# Fitting a minibinder to a sunflower helical repeat domain

A binder at this site has to cover exposed nonpolar side chains while accommodating the charged and polar groups that lie between them. The target is a domain of the tetratricopeptide-like helical superfamily from Helianthus annuus, and its helices present leucine, isoleucine and methionine alongside arginine, glutamate and glutamine.

Target sequence: MQMKPNDYKMVVSECSMALQVQPGYVRALLRRARAFEAVGKYEMVMLDVQTLLAADPSHRDALEIARRLRGPIIGARQEAQQDLQGS

Starting minibinder, 73 residues: MSEEERRRLLREKGRLYYAEYLIHSAILAAEERGEEAGGVSEEERRELREEIAEMMSDPEIREFFEEIERELA

Predicted complex (target, then binder):
Amino acid sequence: MQMKPNDYKMVVSECSMALQVQPGYVRALLRRARAFEAVGKYEMVMLDVQTLLAADPSHRDALEIARRLRGPIIGARQEAQQDLQGS
Amino acid sequence: MSEEERRRLLREKGRLYYAEYLIHSAILAAEERGEEAGGVSEEERRELREEIAEMMSDPEIREFFEEIERELA
């Protein structure tokens, strides 16, 4: 089942509230990061990943997200740069 | 290309550079601690450091990073 954009905003809001109470709450950080990934806000994904890795530098789920997204992020950045140069 | 579309692409480029910077930093930090031995070659580590240095040497890219951080505050 594919979530709608408003569903991701609700998940982000809920996780953000939990993180205000407990900034290192691993499940909230992972859930928020996955919600951001679904809507393509990759800088927000990586900020949550960075928080997880600051607390646990060998956190496997956080490292897996980083490795998975490297190719897509570089490709998207290159495409955006080409589109800007093409004008 | 409309001015609106150009501004959108500039913001997306900045966000994607920031994500790339954070990914490179995370991979290098993990390799420095030996947590992912054999996952990234020494040549790859050198390339990642060079890419980060290039980003940080560009005032326009640094301004993108600062703008993103202000939005997060």

All structures and outcomes here come from evaluating computer-built models of the complex, and none is measured.

In the starting design, the binder's first helix lies along the site. Its Leu9, Leu10 and Lys13 meet target Leu84, its Leu16 and Glu20 meet target Arg77, and its Ala19, Leu22 and Ile23 gather around target Met46. The following loop reaches target Pro57, Leu63 and Arg67. Each variant is made from the baseline, the best design so far, and is compared with it.

## Along the binder's first helix

Variant 1 combines K13N and I23V. Binder Lys13 rests against target Gln81 and Leu84, while Ile23 sits among target Met46, Leu69, Arg70 and Ile73. The variant is a better predicted binder, and both edits enter the baseline. Asn13 only grazes the target, and Val23 trades target Leu69 for Ala66 while keeping its other neighbours. Elsewhere, binder Ala19 reaches target Glu43, Ile27 meets target Arg70, and the Ala37 backbone hydrogen-bonds to target Arg67. Shorter side chains may let the helix settle differently, though neither edit can be credited alone.

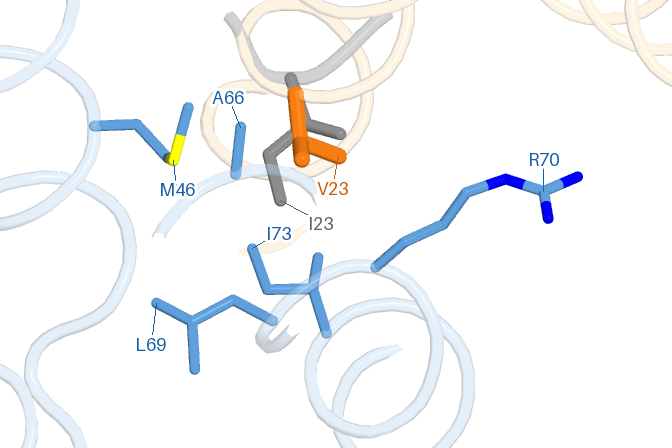
I23V beside target Met46, Ala66, Leu69, Arg70 and Ile73, with the old side chain gray, the new one orange and target residues blue. Here and below, any dashes link polar atoms that lie close in one sampled model; the text goes by what most predictions agree on, which may be fewer bonds.

Variant 2 carries Y18F and A19P. Binder Tyr18 lies on target Leu47, and Ala19 fits against target Tyr42, Glu43 and Ile73. The pair is expected to reduce affinity sharply, and the complex cannot be modelled reliably. Phenylalanine removes only a hydroxyl, whereas proline removes a backbone hydrogen-bond donor in mid-helix. Proline is therefore the likelier cause, although this variant does not separate the two.

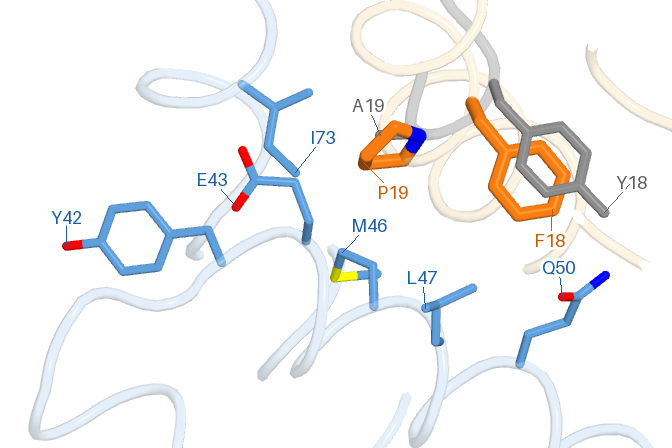
Y18F and A19P near target Tyr42, Glu43, Leu47 and Ile73.

In variant 3, E20D shortens a binder glutamate that touches target Ile74 and forms a salt bridge with target Arg77. The result is a far poorer predicted binder, with no dependable placement on the target. Aspartate keeps the negative charge but has one less methylene, which suggests that the position needs enough reach to lie across the isoleucine and pair with the arginine. Aspartate's lower preference for helices may also contribute.

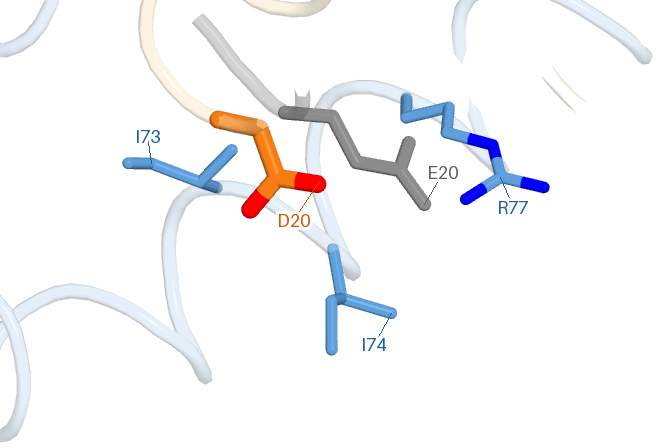
E20D with target Ile73, Ile74 and Arg77.

Variant 4 introduces A26V near the end of the first helix, where the alanine lightly brushes target Met46, Leu53, Leu63 and Ala66. Predicted affinity is essentially unchanged, and the baseline keeps alanine. Val26 makes firmer contact with target Met46 and Gln50, but the binder's loop loses its packing against target Leu63 and its hydrogen bonds to target Ser58 and Arg67. The local gain and the loop's losses may cancel.

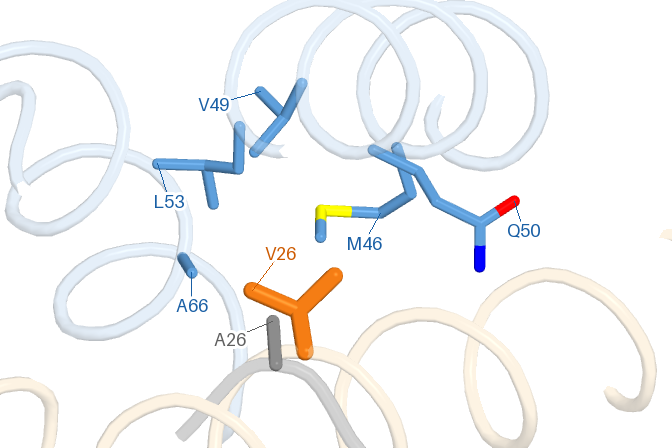
A26V among target Met46, Val49, Gln50, Leu53 and Ala66.

Variant 5 pairs the same A26V edit with L16A, which trims a binder leucine lying against target Ala76 and Arg77. It is expected to be a weaker binder. Val26 contacts target Met46, Val49 and Gln50, and binder Glu20 adds packing against target Arg77. Ala16 still touches that arginine but no longer reaches target Ala76. Because A26V alone makes little difference on this baseline, the loss probably comes from removing the leucine's nonpolar surface.

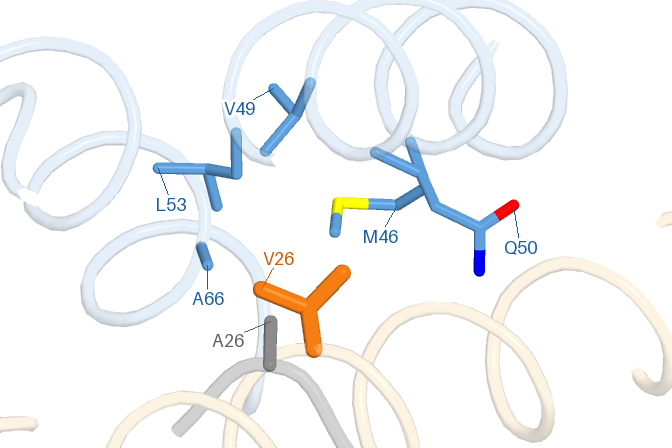
The A26V edit of variant 5, with target Met46, Val49 and Gln50.

In variant 6, L9E replaces a leucine early in the first helix that sits against target Leu84. The edit is expected to reduce affinity greatly, and no trustworthy bound arrangement emerges. A leucine pair shields nonpolar surface from water. Glutamate likely covers that surface less well, and its carboxylate is costly to bury.

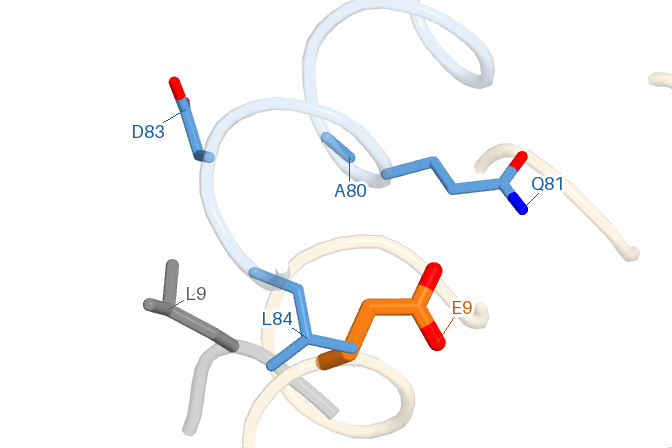
L9E laid onto the earlier design's pose, near target Ala80, Gln81, Asp83 and Leu84.

## Around target Arg70, Ile73 and Ile74

Variant 7 combines E20N with A37L. Binder Glu20 engages target Ile74 and Arg77, while Ala37, in the loop, hydrogen-bonds through its backbone to target Arg67. This is a much poorer predicted binder, and its position on the target is uncertain. Asparagine lacks both the charge and the length of glutamate, so the result agrees with that of E20D. A bulkier residue in the loop may impose its own cost.

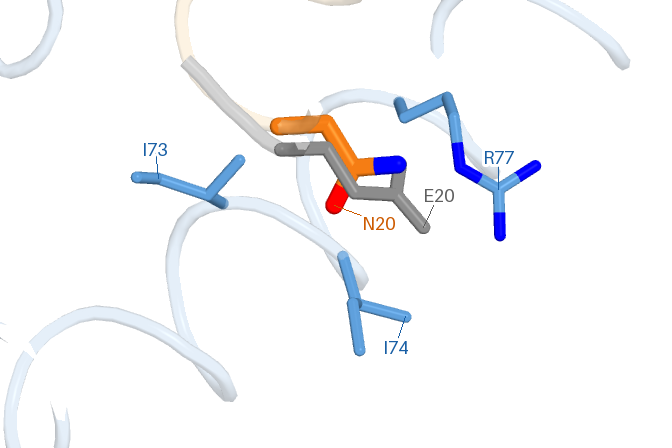
E20N beside target Ile73, Ile74 and Arg77.

Variant 8 makes the adjacent edits V23I and H24D. Binder Val23 contacts target Met46, Ala66, Arg70 and Ile73, and His24 leans on the same arginine. A far weaker binder is expected, and the model is too uncertain to assign new contacts. Isoleucine is accommodated in the starting design, so suspicion falls more on Asp24, which lacks a ring and suits helices poorly, but the edits are not isolated. Placing an acid near an arginine evidently does not guarantee a predicted gain.

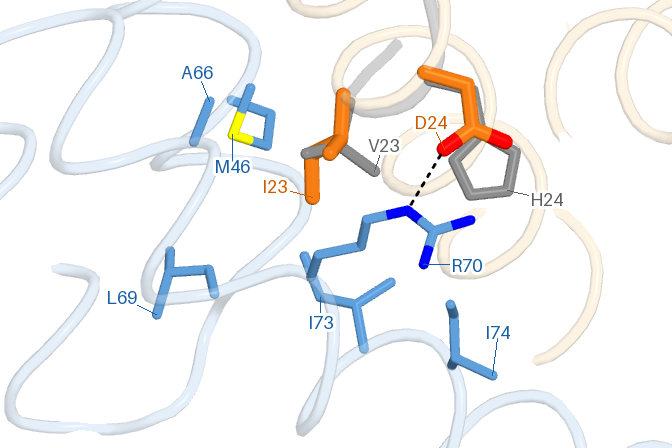
V23I and H24D with target Met46, Ala66, Arg70, Ile73 and Ile74.

Variant 9 contains only A19P, at the binder alanine tucked against target Tyr42, Glu43 and Ile73. It is expected to reduce affinity severely, again leaving no credible bound structure. Proline is thus sufficient for a loss like that of variant 2. It probably distorts the helix where the backbone runs close to the target.

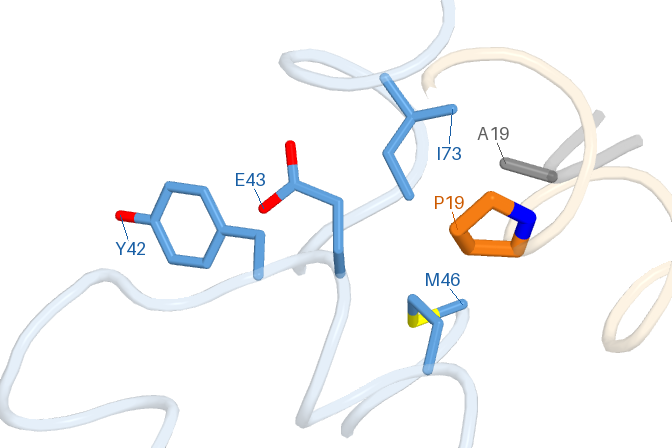
A19P facing target Tyr42, Glu43, Met46 and Ile73.

Variant 10 combines V23L and H24Y, replacing the valine among target Met46, Ala66, Arg70 and Ile73 and the histidine on target Arg70. Together they are expected to enhance affinity, and both are carried forward. Leu23 retains target Met46, Ala66 and Arg70, while Tyr24 only skims target Arg70 and Ile74. Binder Tyr18, Ile27 and Glu35 lose their respective contacts with target Leu47, Arg70 and Ser58. These changes do not explain the improvement or show which edit supplies it.

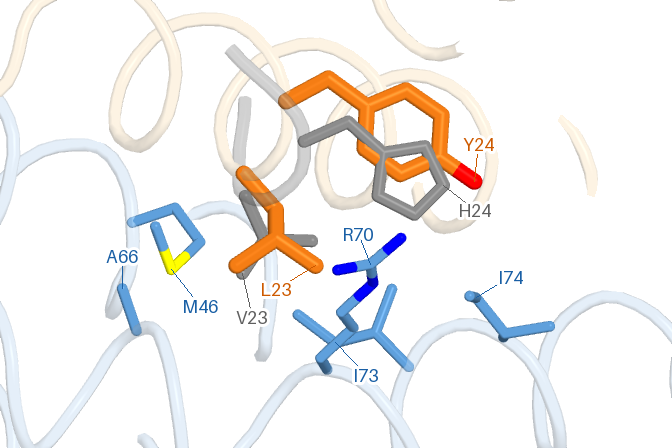
V23L and H24Y near target Met46, Ala66, Arg70, Ile73 and Ile74.

## The nonpolar patches at target Leu84 and Met46

Variant 11 applies L9E to the new baseline, in which binder Leu9 still rests on target Leu84. The variant is a far poorer predicted binder. This time contacts can be assigned, and Glu9 makes only glancing contact with target Asp83 and Leu84. Binder Glu20 also loses target Ile74, although Leu22 gains packing and a backbone hydrogen bond with target Gln50. Lost nonpolar contact is the likely cause, perhaps compounded by repulsion from the target's aspartate.

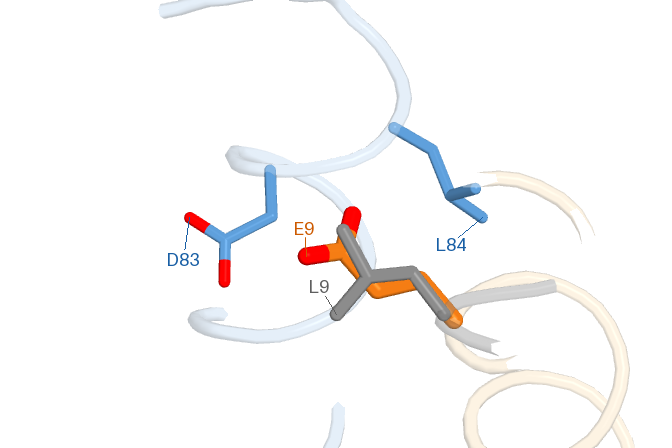
L9E beside target Asp83 and Leu84.

Variant 12 carries A26Q and L72D. Binder Ala26 lies just within reach of target Met46 and Leu53, and Leu72, on the third helix, covers target Met44 and Leu47. The variant is expected to be a much weaker binder, and it has no well-defined bound position. Glutamine may be too long or polar for its space, and aspartate puts a charge against a nonpolar patch. Either could account for the loss.

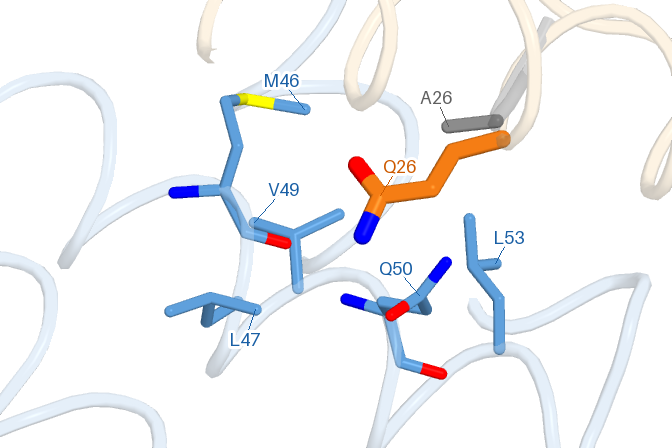
A26Q laid onto the earlier design's pose, with target Met46, Leu47, Val49, Gln50 and Leu53.

In variant 13, L23T changes the binder leucine that contacts target Met46, Ala66 and Arg70. This single edit gives a better predicted binder and joins the baseline. Thr23 keeps the same neighbours, and the new interactions appear elsewhere. Binder Asn13 hydrogen-bonds to the backbone of target Arg77, the Leu22 backbone hydrogen-bonds to target Gln50, and Glu32 forms a salt bridge with target Arg67. A compact residue here may let the rest of the binder seat more favourably, as variant 1 also suggests. If so, the larger leucine in variant 10 may have been offset by its tyrosine partner.

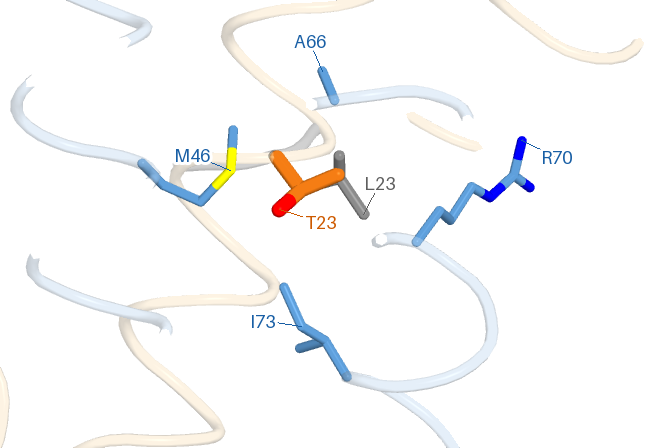
L23T among target Met46, Ala66, Arg70 and Ile73.

## The supporting helices and the interface rim

Variant 14 introduces E51M in the binder's second helix and E69R in its third. Neither glutamate has a persistent contact with the target. The edits are expected to reduce affinity substantially. The new side chains also make no lasting contact, yet binder Leu10 and Asn13 lose target Leu84, and Asn13 loses its hydrogen bond to target Arg77. Binder Ile27 and Arg33 gain contacts with target Ala66 and Pro57, respectively. Nothing at the edited positions explains the result directly. The edits may alter the binder's own helix packing, or its more positive charge may suit this arginine-bearing surface less well.

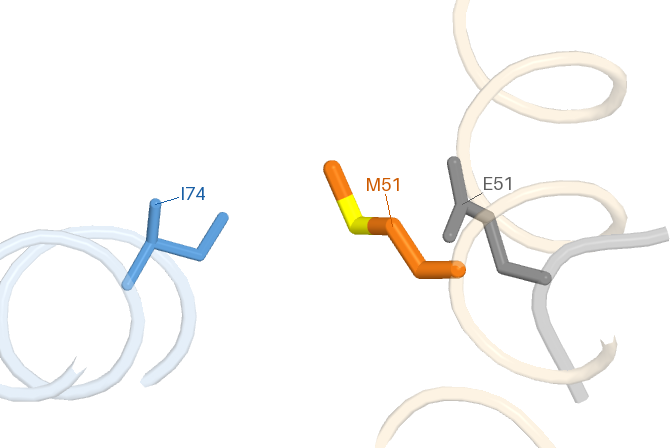
E51M shown with target Ile74.

Variant 15 makes S25Q at a first-helix serine in marginal contact with target Gln50. A weaker binder is expected. The longer glutamine engages that residue no more closely. Binder Leu9 gains contact with target Asp83, but the hydrogen bonds from binder Asn13 and Leu22 disappear, as does the packing of Tyr24 against target Ile74. Added bulk at the rim may shift the helix without supplying a useful interaction.

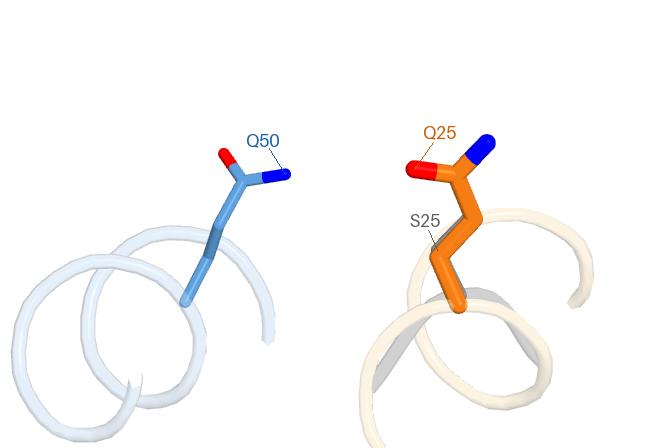
S25Q next to target Gln50.

Variant 16 combines L9E, at the binder leucine on target Leu84, with E51M, at a glutamate without a steady partner on the target. It is a much poorer predicted binder that cannot be placed with confidence. L9E alone causes large losses on two earlier baselines, so it is probably enough to explain this one. The separate effect of E51M remains unknown.

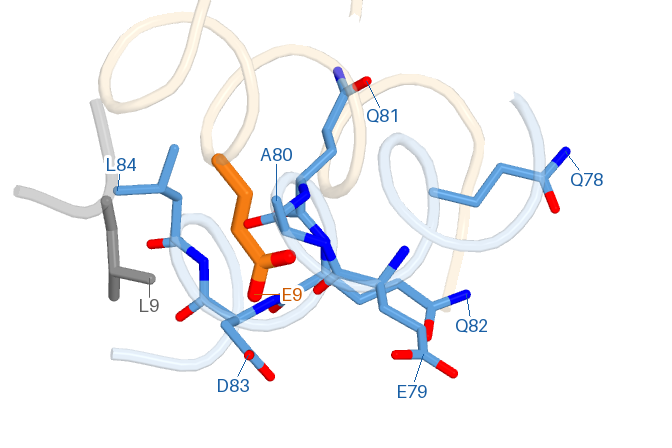
L9E laid onto the earlier design's pose, alongside the target stretch from Gln78 to Leu84.

## Along the target helix from Tyr42 to Leu53

Variant 17 carries T23V and A26V. Binder Thr23 contacts target Met46, Ala66 and Arg70, while Ala26 lies loosely against target Met46, Val49, Gln50, Leu53 and Ala66. Expected affinity is about the same, so the baseline stands. Val26 now packs against those neighbours, and the binder's loop gains contacts with target Pro57 and Ser58. However, Val23 loses target Ala66, Tyr24 loses target Ile74, and the hydrogen bonds from binder Asn13 and Leu22 are gone. As in variant 4, filling this space appears to exchange one set of contacts for another.

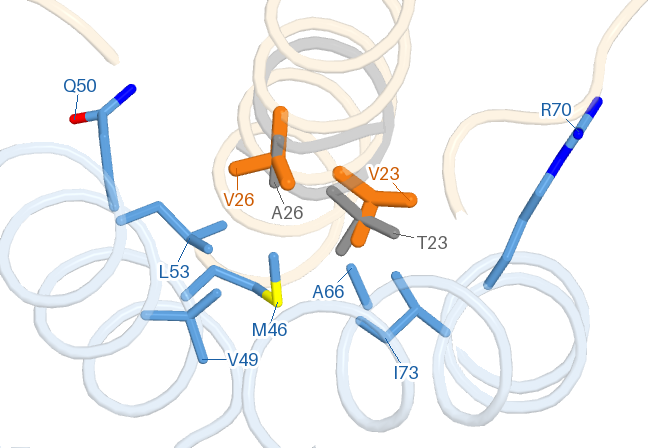
T23V and A26V with target Met46, Val49, Gln50, Leu53, Ala66 and Arg70.

Variant 18 joins L16A and A19P. Binder Leu16 covers target Ala76 and Arg77, and Ala19 meets target Tyr42, Glu43 and Ile73. The combination is expected to reduce affinity greatly and yields no reliable complex. Helix distortion by proline could explain this alone, although variant 5 suggests that trimming the leucine adds a cost.

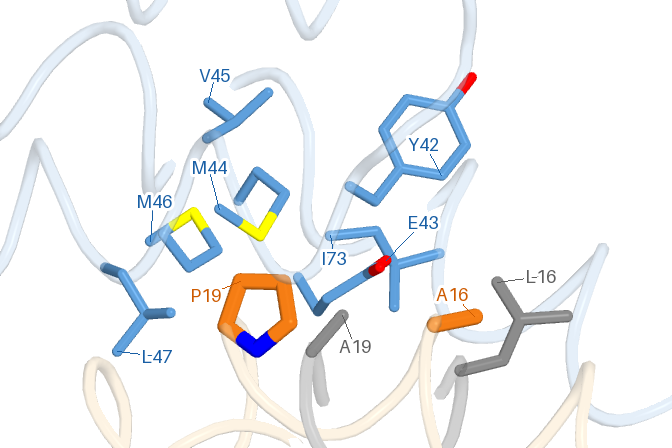
L16A and A19P laid onto the earlier design's pose, near target Tyr42, Glu43, Met46 and Ile73.

Variant 19 pairs A19P with A26V, changing the binder alanine against target Tyr42, Glu43 and Ile73 and the one loosely facing target Met46 and Gln50. It is expected to be a far weaker binder, with its bound geometry unresolved. Given the near-neutral results of variants 4 and 17, the proline is the probable cause, and valine does not compensate for it.

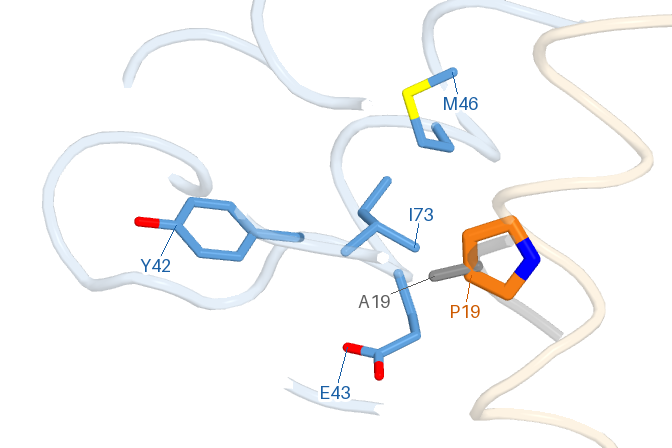
The A19P edit of variant 19, with target Tyr42, Glu43, Met46 and Ile73.

## The interface as a whole

The best design is variant 13, a far better predicted binder than the starting design, with a confidently modelled interface. It differs from the start by K13N, I23T and H24Y, with position 23 passing through valine and leucine on the way.

Final sequence: MSEEERRRLLRENGRLYYAEYLTYSAILAAEERGEEAGGVSEEERRELREEIAEMMSDPEIREFFEEIERELA

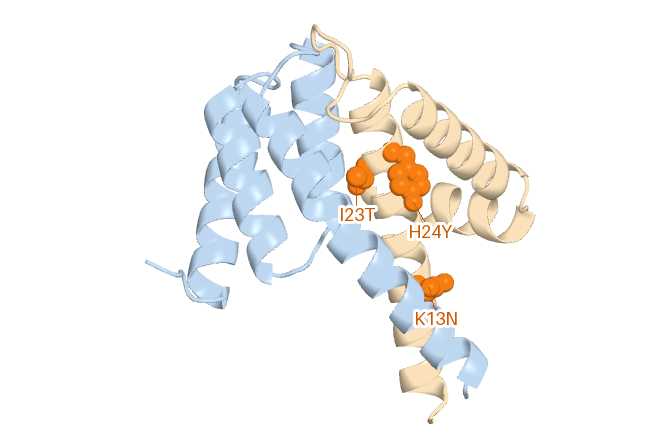
The whole final complex, with the target pale blue, the binder pale orange and the side chains that differ from the start as orange spheres.

The predictions favour an unbroken first helix that matches nonpolar patches with nonpolar side chains. Binder Leu9 belongs against target Leu84, next to Leu10, and Leu16 appears to need its bulk to cover target Ala76 and Arg77. Ala19 provides a small, helix-compatible residue against target Tyr42, Glu43 and Ile73. At binder position 20, glutamate supplies both the length to contact target Ile74 and the charge to pair with target Arg77.

At binder position 23, facing target Met46, Ala66 and Arg70, compact threonine is favoured over leucine, and valine does about as well when paired with Val26. Asn13 and Tyr24 offer a hydrogen bond to the target's Arg77 backbone and a ring against target Ile74, although neither is tested alone. Binder position 26 accepts alanine or valine, and position 25 prefers serine to glutamine. Around this core, the final model places binder Leu72 on target Met44 and Leu47, and pairs binder Arg15, Glu32 and Glu44 with target Glu43, Arg67 and Arg70, respectively. The individual value of these outer contacts is not established.

The predictions argue most clearly against proline at binder position 19, glutamate at position 9 and a shortened side chain at position 20. They also disfavour the combinations that contain Asp24, Gln26 with Asp72, or Met51 with Arg69. Overall, they favour side chains that preserve the fit along the whole helix, since a closer contact at one position can cost others farther along the site.